# Substitutions in a minibinder against an antibiotic biosynthesis monooxygenase

The target is an antibiotic biosynthesis monooxygenase from Alphaproteobacteria, possibly a single domain of it: MKKVTNLAFIRAQAGRSAELGERLRRLAARSRREPGCRSYDLHRADDDADLWMLYETWHSAADRQAHYASAHLRAFIAEAPFLVEGPLDLRGFTPSLPLDRVRGRRLLSGLAARH

The starting design is an 83-residue minibinder: MYSEEELEEIKEKHFKFIYESLKDTFIALRKYLTKEELRDSVEDVVKLMMKRFAKKYGLSDETFEEPLKEVAKEILEEFEEAQ

Predicted structure:
Amino acid sequence: MKKVTNLAFIRAQAGRSAELGERLRRLAARSRREPGCRSYDLHRADDDADLWMLYETWHSAADRQAHYASAHLRAFIAEAPFLVEGPLDLRGFTPSLPLDRVRGRRLLSGLAARH
Amino acid sequence: MYSEEELEEIKEKHFKFIYESLKDTFIALRKYLTKEELRDSVEDVVKLMMKRFAKKYGLSDETFEEPLKEVAKEILEEFEEAQ
């Protein structure tokens, strides 16, 4: 089964960023305990204290589906109208290169581009 | 503490706000859910929000039950028509 990735960009309502961050940290901690979760990492934008990002990786699309049907995600969604500004920006990705290989030619490509 | 007029204004304001927020949220999520999972998620979220609103305003859980059930119905009908 193919591994999959989701990015979620989430903007806090004015004055709510610390509270949103706490809720997102709680969501992330619970999501990491899902059997299908490879990673679930919370970030805050360097230049915008109100902008948060989740970097999610899953063992399969079915595991990602189980996450989006989970009780802990529904609990966050029920809180979101009081914390989040605007719509969620949720984007799905599939790996473009095999994750279990290192491509050695990348270094040589960089040297060749110097011309 | 709230008059009936004040309570209806609170309900109407939050119905519109919540409908638009939940609709947009489930538009983003529905590509990851079956039709049955979507229905269950909308209904569960509406129930959770009903309890949260009642607590926020110091009102009984039943105060927001009807307007939030109407929101759930409208969201789900929109997705059935978009199918």
């Amino acid at each position: 089964m193919k591994k999959v990735t989701n990015l979620a960009f989430i903007r806090a309502q004015a004055g709510r960023s610390a509270e949103l961050g706490e809720r997102l940290r709680r969501l992330a901690a619970r999501s990491r305990r899902e059997p299908g979760c490879r990673s679930y990492d919370l970030h805050r934008a360097d230049d915008d204290a109100d902008l948060w990002m989740l970097y999610e990786t899953w063992h399969s699309a079915a595991d990602r589906q189980a996450h989006y049907a989970s009780a802990h995600l529904r609990a966050f969604i029920a809180e979101a109208p009081f914390l989040v500004e605007g719509p969620l920006d949720l984007r799905g990705f599939t790996p473009s290169l095999p994750l279990d290989r290192v491509r050695g030619r990348r270094l040589l490509s960089g040297l060749a581009a110097r011309h | 503490m709230y008059s009936e007029e004040e309570l209806e204004e609170i309900k109407e304001k939050h119905f519109k706000f919540i409908y638009e927020s939940l609709k947009d949220t489930f538009i983003a999520l529905r590509k990851y859910l079956t039709k049955e999972e979507l229905r269950d998620s909308v209904e569960d979220v509406v129930k959770l929000m009903m309890k949260r609103f009642a607590k926020k305003y110091g009102l009984s859980d039943e105060t927001f039950e009807e307007p939030l059930k109407e929101v759930a119905k409208e969201i789900l009908e929109e997705f059935e028509e978009a199918q």

The site is a largely helical face of the target, running from Arg64 to Phe82 and bordered by strand residues Asn6 and Leu90. Binder helix 1 lies against target Tyr68, Ile77 and Pro81, while helix 2 meets target Gln65, Arg74, Ala78 and Phe82. All structures and outcomes here are computed, and none comes from an experiment. Each mutant is made from, and compared with, the best design so far, called the working design.

1. Y32R + D40E + S41K scores far below the starting design. No reliable pose emerges, so the new contacts are unknown. Originally, binder Tyr32 hydrogen-bonds to target Asn6 and rests against Arg64, Tyr68 and Leu90, while binder Ser41 hydrogen-bonds to target Arg74, which binder Asp40 only grazes. Placing positive charges beside both target arginines may cause repulsion.

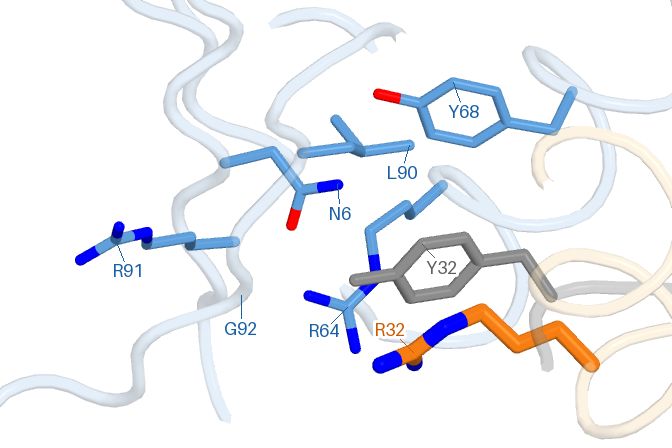
Y32R (old side chain gray, new orange) overlaid on the earlier pose, with target Asn6, Arg64, Tyr68 and Leu90 in blue. Throughout, dashed lines are the polar contacts of just the one model drawn; only those that persist from model to model count as bonds in the text.

2. Y32I + E37D + V45T is predicted to bind more weakly. Lacking tyrosine's ring and hydroxyl, binder Ile32 retains only the contact with target Tyr68. In helix 2, Asp37 still hydrogen-bonds to target Gln65, but Thr45 loses valine's contact with target Arg74. Reduced packing is a plausible cause.

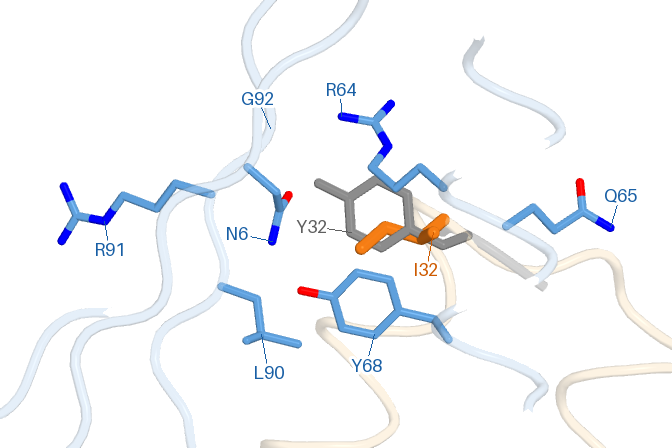
Y32I with target Asn6, Arg64, Tyr68 and Leu90.

3. S21F + A28Q + D44N scores above the starting design. In helix 1, Ser21 touches only target Pro81, whereas phenylalanine also covers Ala80, Val84 and Leu88, a nonpolar patch suited to a ring. Binder Ala28 scarcely reaches target Leu90, but glutamine lies against it and hydrogen-bonds to the backbone of Leu88 and Leu90. These gains probably outweigh the salt bridge to target Arg74 that D44N removes. All three substitutions are carried forward.

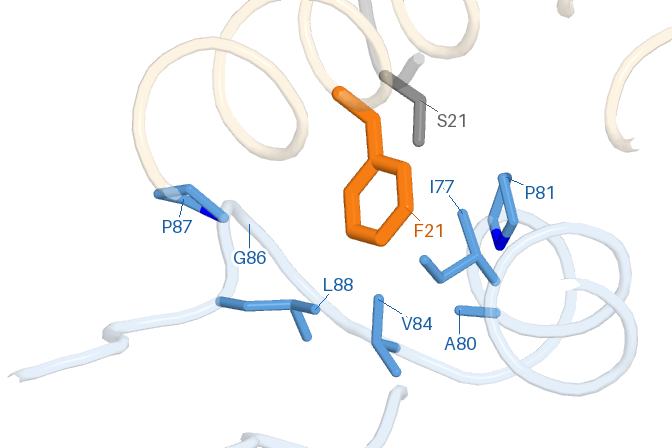
S21F with target Ala80, Pro81, Val84 and Leu88.

4. F17K + N44D + F53L scores level with the working design, which is kept. Binder Lys17 trades packing on target Pro81 and Gly86 for a hydrogen bond to the Pro81 backbone. Binder Asp44 restores the salt bridge, and Leu53 maintains contact with target Phe82. Gains and losses may cancel.

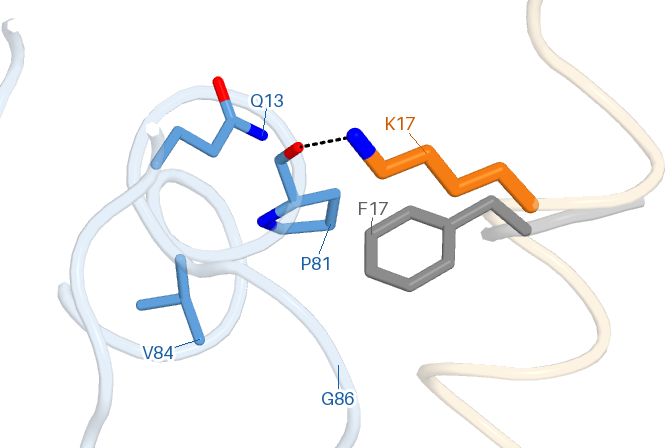
F17K with target Pro81, Val84 and Gly86.

5. For Q28H + E37N + L48Y, predicted binding is much weaker. Binder His28 still touches target Leu90 but forms neither backbone hydrogen bond, and Asn37 loses the bond to target Gln65. In helix 2, the bulkier Tyr48 meets target Ala78 and Glu79 where leucine meets Ala75 and Ala78. The lost bonds and the added bulk may both contribute.

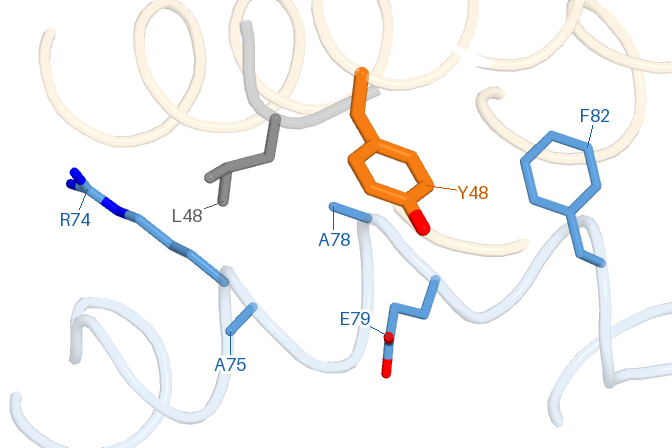
L48Y with target Ala75, Ala78 and Glu79.

6. D24E + L48F + R52Q falls below the working design. Binder position 24 remains marginal, near target Pro87, and Phe48 adds target Arg74 to leucine's contacts. Binder Gln52 removes a positive charge near target Arg23 but shifts from Phe82 to Glu79. Uncovering Phe82 may be costly, although a ring at 48 is again a suspect.

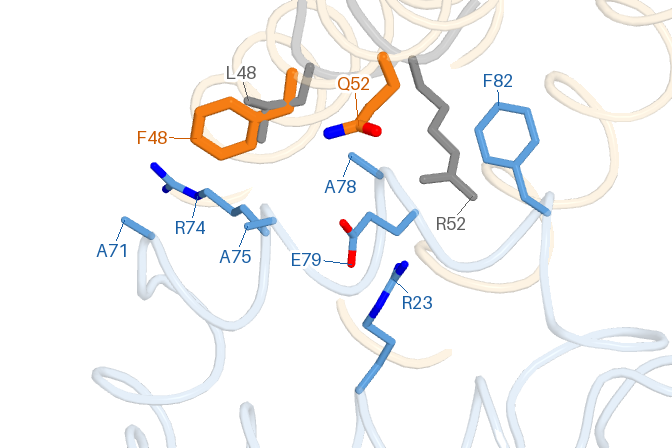
L48F and R52Q with target Arg23, Arg74, Ala78, Glu79 and Phe82.

7. D24Q + N44D leaves predicted binding essentially unchanged. Binder Gln24 rests on target Pro87, which aspartate only brushes, and Asp44 again pairs with target Arg74. Meanwhile binder Phe17 and Thr25 lose contact with target Gly86 and Ile77, respectively. The salt bridge brings no net benefit in this combination.

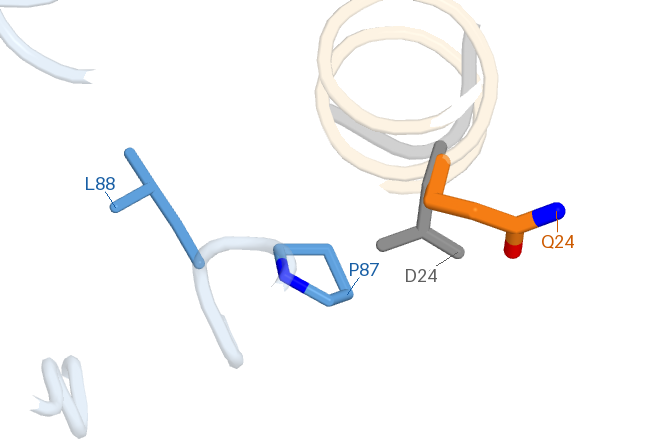
D24Q with target Pro87 and Leu88.

8. R52H + S60P scores alongside the working design. Binder His52 removes the like-charge pairing with target Arg23 and extends contact from Phe82 to Ala78 and Glu79. Binder position 60, in a loop, has no stable target contact as serine or proline. The contacts do not explain the absence of a gain.

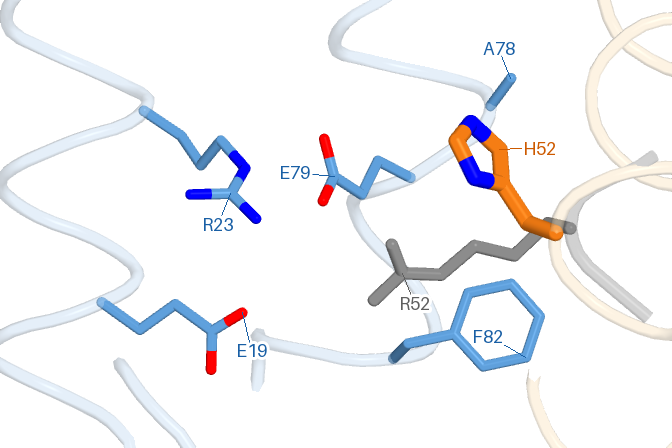
R52H with target Arg23, Ala78, Glu79 and Phe82.

9. Weaker binding is predicted for I18V + Y32K. In helix 1, the shorter Val18 nearly loses isoleucine's contact with target Pro81. Binder Lys32 still touches target Tyr68, but gives up the Asn6 hydrogen bond and brings a positive charge close to Arg64. As in mutant 1, repulsion is a reasonable inference.

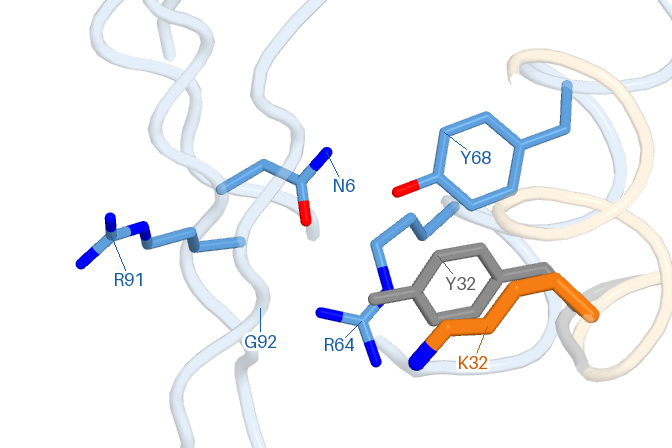
Y32K with target Asn6, Arg64 and Tyr68.

10. F17Y + L33A + F53R scores below the working design. Binder Tyr17 stays on target Pro81 and exchanges the Gly86 contact for a hydrogen bond to the Val84 backbone, while Arg53 still meets target Phe82. Shortening Leu33, in the binder's loop, removes its packing on target Tyr68 and Ala69. Binder Tyr32 also loses its hydrogen bond, so this end of the interface may loosen.

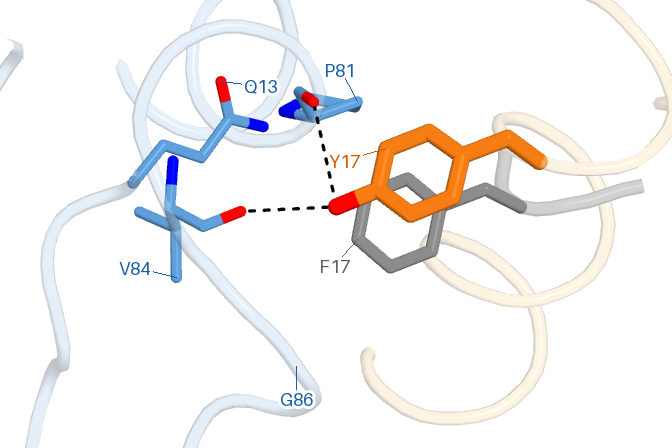
F17Y with target Pro81, Val84 and Gly86.

11. With F26Y + Q28D + E37S, the binder is expected to bind more weakly. Binder Tyr26 makes fuller contact with target Ile77. However, Asp28 is shorter than glutamine, has no side-chain donor, and loses the bonds to the target's Leu88 and Leu90 backbone. Binder Ser37 reaches neither target Gln65 nor Ala69. These losses probably outweigh the added packing.

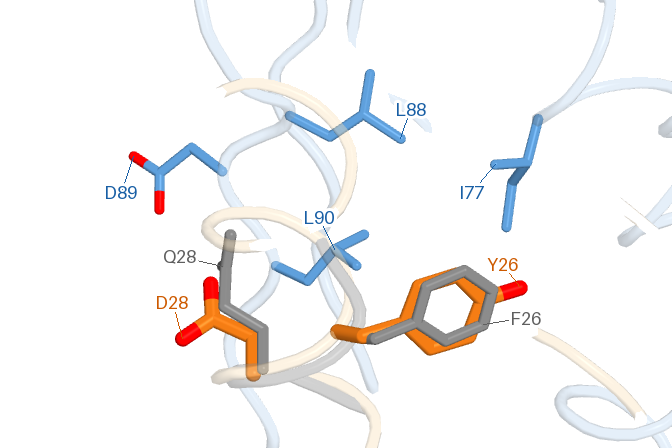
Q28D and F26Y with target Ile77, Leu88 and Leu90.

12. E37D + M49L makes no appreciable difference to predicted binding. Binder Asp37 keeps target Ala69 but loses the Gln65 hydrogen bond, suggesting that this bond is dispensable. Binder Leu49, nonpolar like methionine, stays on target Ala78 and swaps Pro81 for Phe82.

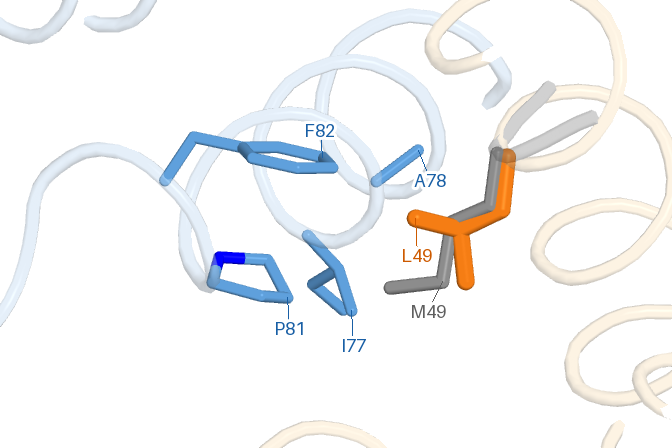
M49L with target Ala78, Pro81 and Phe82.

13. F26Y + N44K + F53I scores about the same as the working design. Binder Tyr26 again meets target Ile77, while Ile53 largely withdraws from target Phe82. Binder Lys44 lies against target Arg74 despite their like charges, and Ser41 loses its hold on that arginine. The contacts leave this tolerance unexplained.

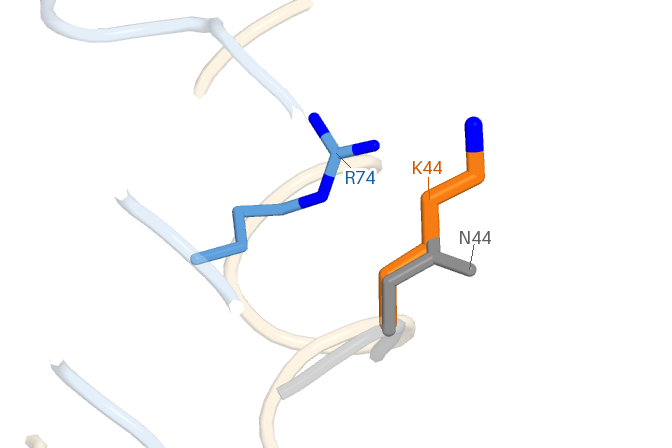
N44K with target Arg74.

14. Q28W + Y32D + N44E is predicted to bind about as tightly as the working design. Binder Asp32 touches target Gln65 and Tyr68 but loses Asn6 and Arg64. Binder Trp28 gives up glutamine's backbone bonds, instead hydrogen-bonding to target Tyr68 and spreading across Leu90, Arg91 and Gly92. Binder Glu44 forms a salt bridge with target Arg74. The large indole may compensate for the missing tyrosine ring.

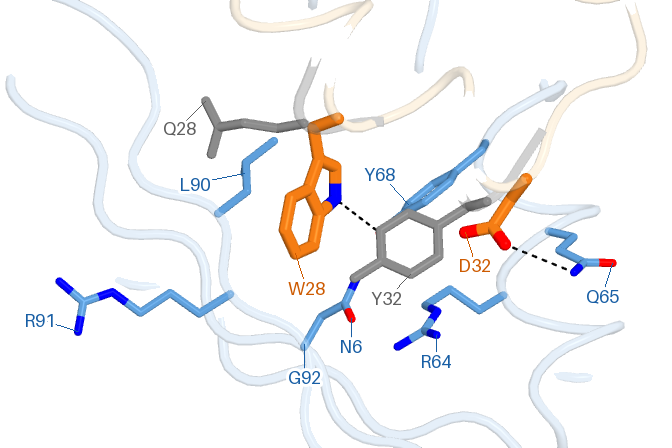
Y32D and Q28W with target Asn6, Gln65, Tyr68, Leu90, Arg91 and Gly92.

15. N44D + R52I is predicted to bind more tightly. Binder Asp44 recovers the salt bridge with target Arg74. Binder Ile52 removes the positive charge near target Arg23 and adds Ala78 and Glu79 to the Phe82 contact. N44D brings no net gain in mutants 4 and 7, which points to isoleucine or to the pairing. Histidine reaches the same target residues in mutant 8, so isoleucine's nonpolar character may matter. Both substitutions enter the working design.

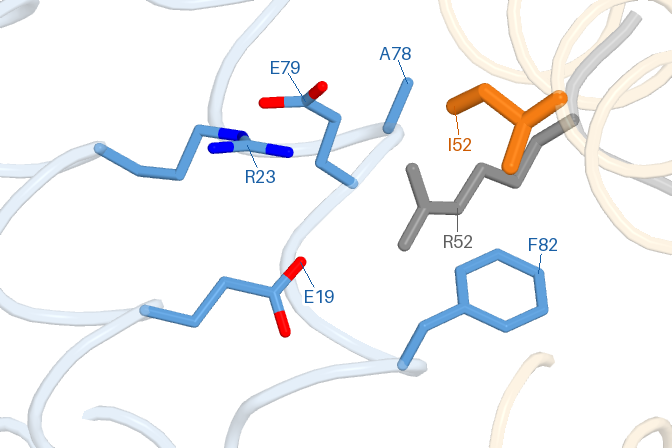
R52I with target Arg23, Ala78, Glu79 and Phe82.

16. E37Q + M49L + I52Y scores below the new working design. Binder Gln37 preserves the hydrogen bond to target Gln65, and Leu49 again moves from target Pro81 to Phe82. Binder Tyr52 keeps target Phe82 but loses Ala78 and Glu79, and several helix 1 contacts disappear. Since M49L is tolerated in mutant 12, a poorer fit at 52 is a likely contributor.

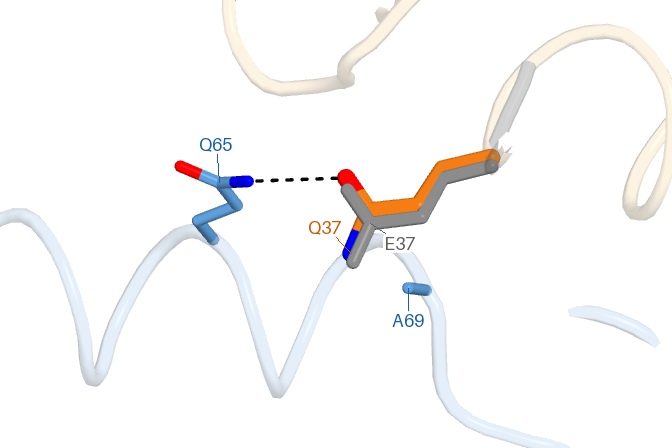
E37Q with target Gln65 and Ala69.

17. L22N + S41Y + F53I is predicted to bind far more weakly. Binder Asn22 loses leucine's slight contact with target Ile77, while Ile53 stays on target Phe82. Binder Tyr41 presses against target Arg74 and Ile77 without serine's hydrogen bond, and Tyr32 loses its bond to target Asn6. Bulk at 41 may displace the binder, and a polar residue at 22 may disturb its own core.

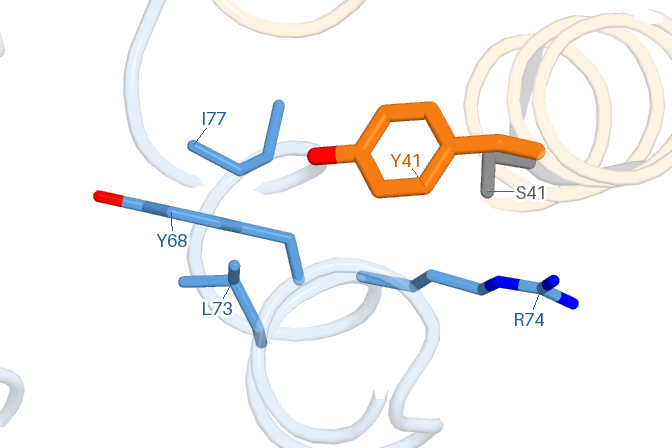
S41Y with target Tyr68, Arg74 and Ile77.

18. F26L + L29K + K56L scores far below the working design. Its pose is too uncertain to assign contacts. In the working design, binder Phe26 rests on target Ile77, Leu29 on target Tyr68 and Leu90, and Lys56 on target Phe82, near Arg16. Burying a charge at 29 could outweigh any relief of repulsion at 56, but the effects cannot be separated.

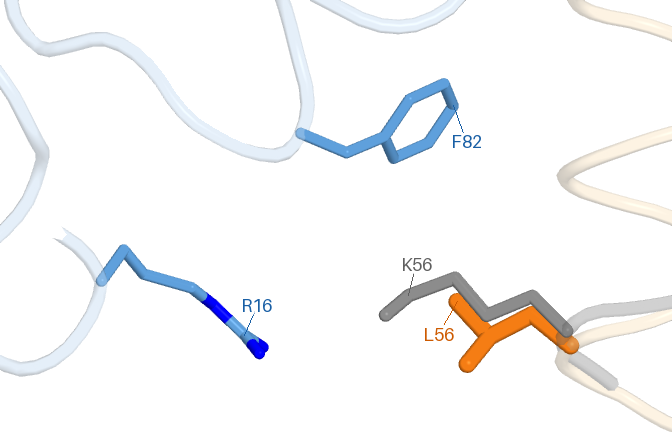
K56L overlaid on the earlier pose, with target Arg16 and Phe82.

## Final design and target preferences

The best design is mutant 15, which scores above the start and has a confidently predicted interface. Because position 44 returns to aspartate, its net substitutions are S21F + A28Q + R52I: MYSEEELEEIKEKHFKFIYEFLKDTFIQLRKYLTKEELRDSVEDVVKLMMKIFAKKYGLSDETFEEPLKEVAKEILEEFEEAQ

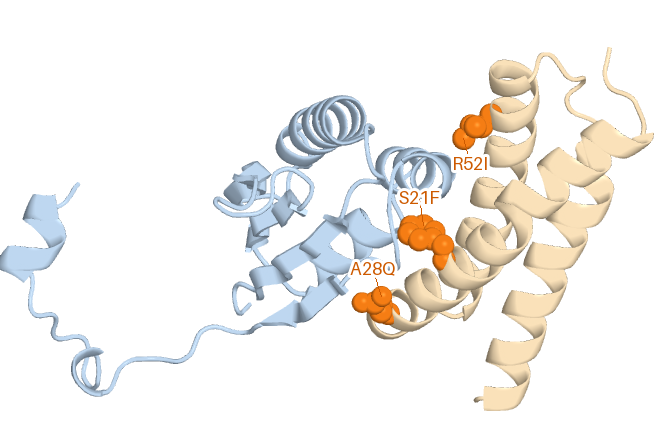
The final complex, with the target pale blue, the binder pale orange and side chains that differ from the start as orange spheres.

The predictions favor broad nonpolar coverage of this site, although no mutant tests a substitution alone. They favor phenylalanine at binder position 21 over target Ala80, Pro81, Val84 and Leu88, and isoleucine at 52 against target Ala78 and Phe82. Nonpolar binder residues at 29, 33, 45, 48 and 49 cover the surface from target Tyr68 to Pro81.

The favored polar anchors are binder Gln28, bonded to the target backbone at Leu88 and Leu90, Tyr32, bonded to target Asn6, and a small Ser41 beside target Arg74. Tryptophan at 28 with aspartate at 32 is a possible alternative, seen only alongside Glu44. Binder Asp44 complements target Arg74, but that position tolerates neutral and even positive side chains.

The predictions argue against positive charge at binder positions 29 and 32, large side chains at 41, aromatic rings at 48, truncation of Leu33, and replacements at 28 that lose the backbone bonds without adding packing.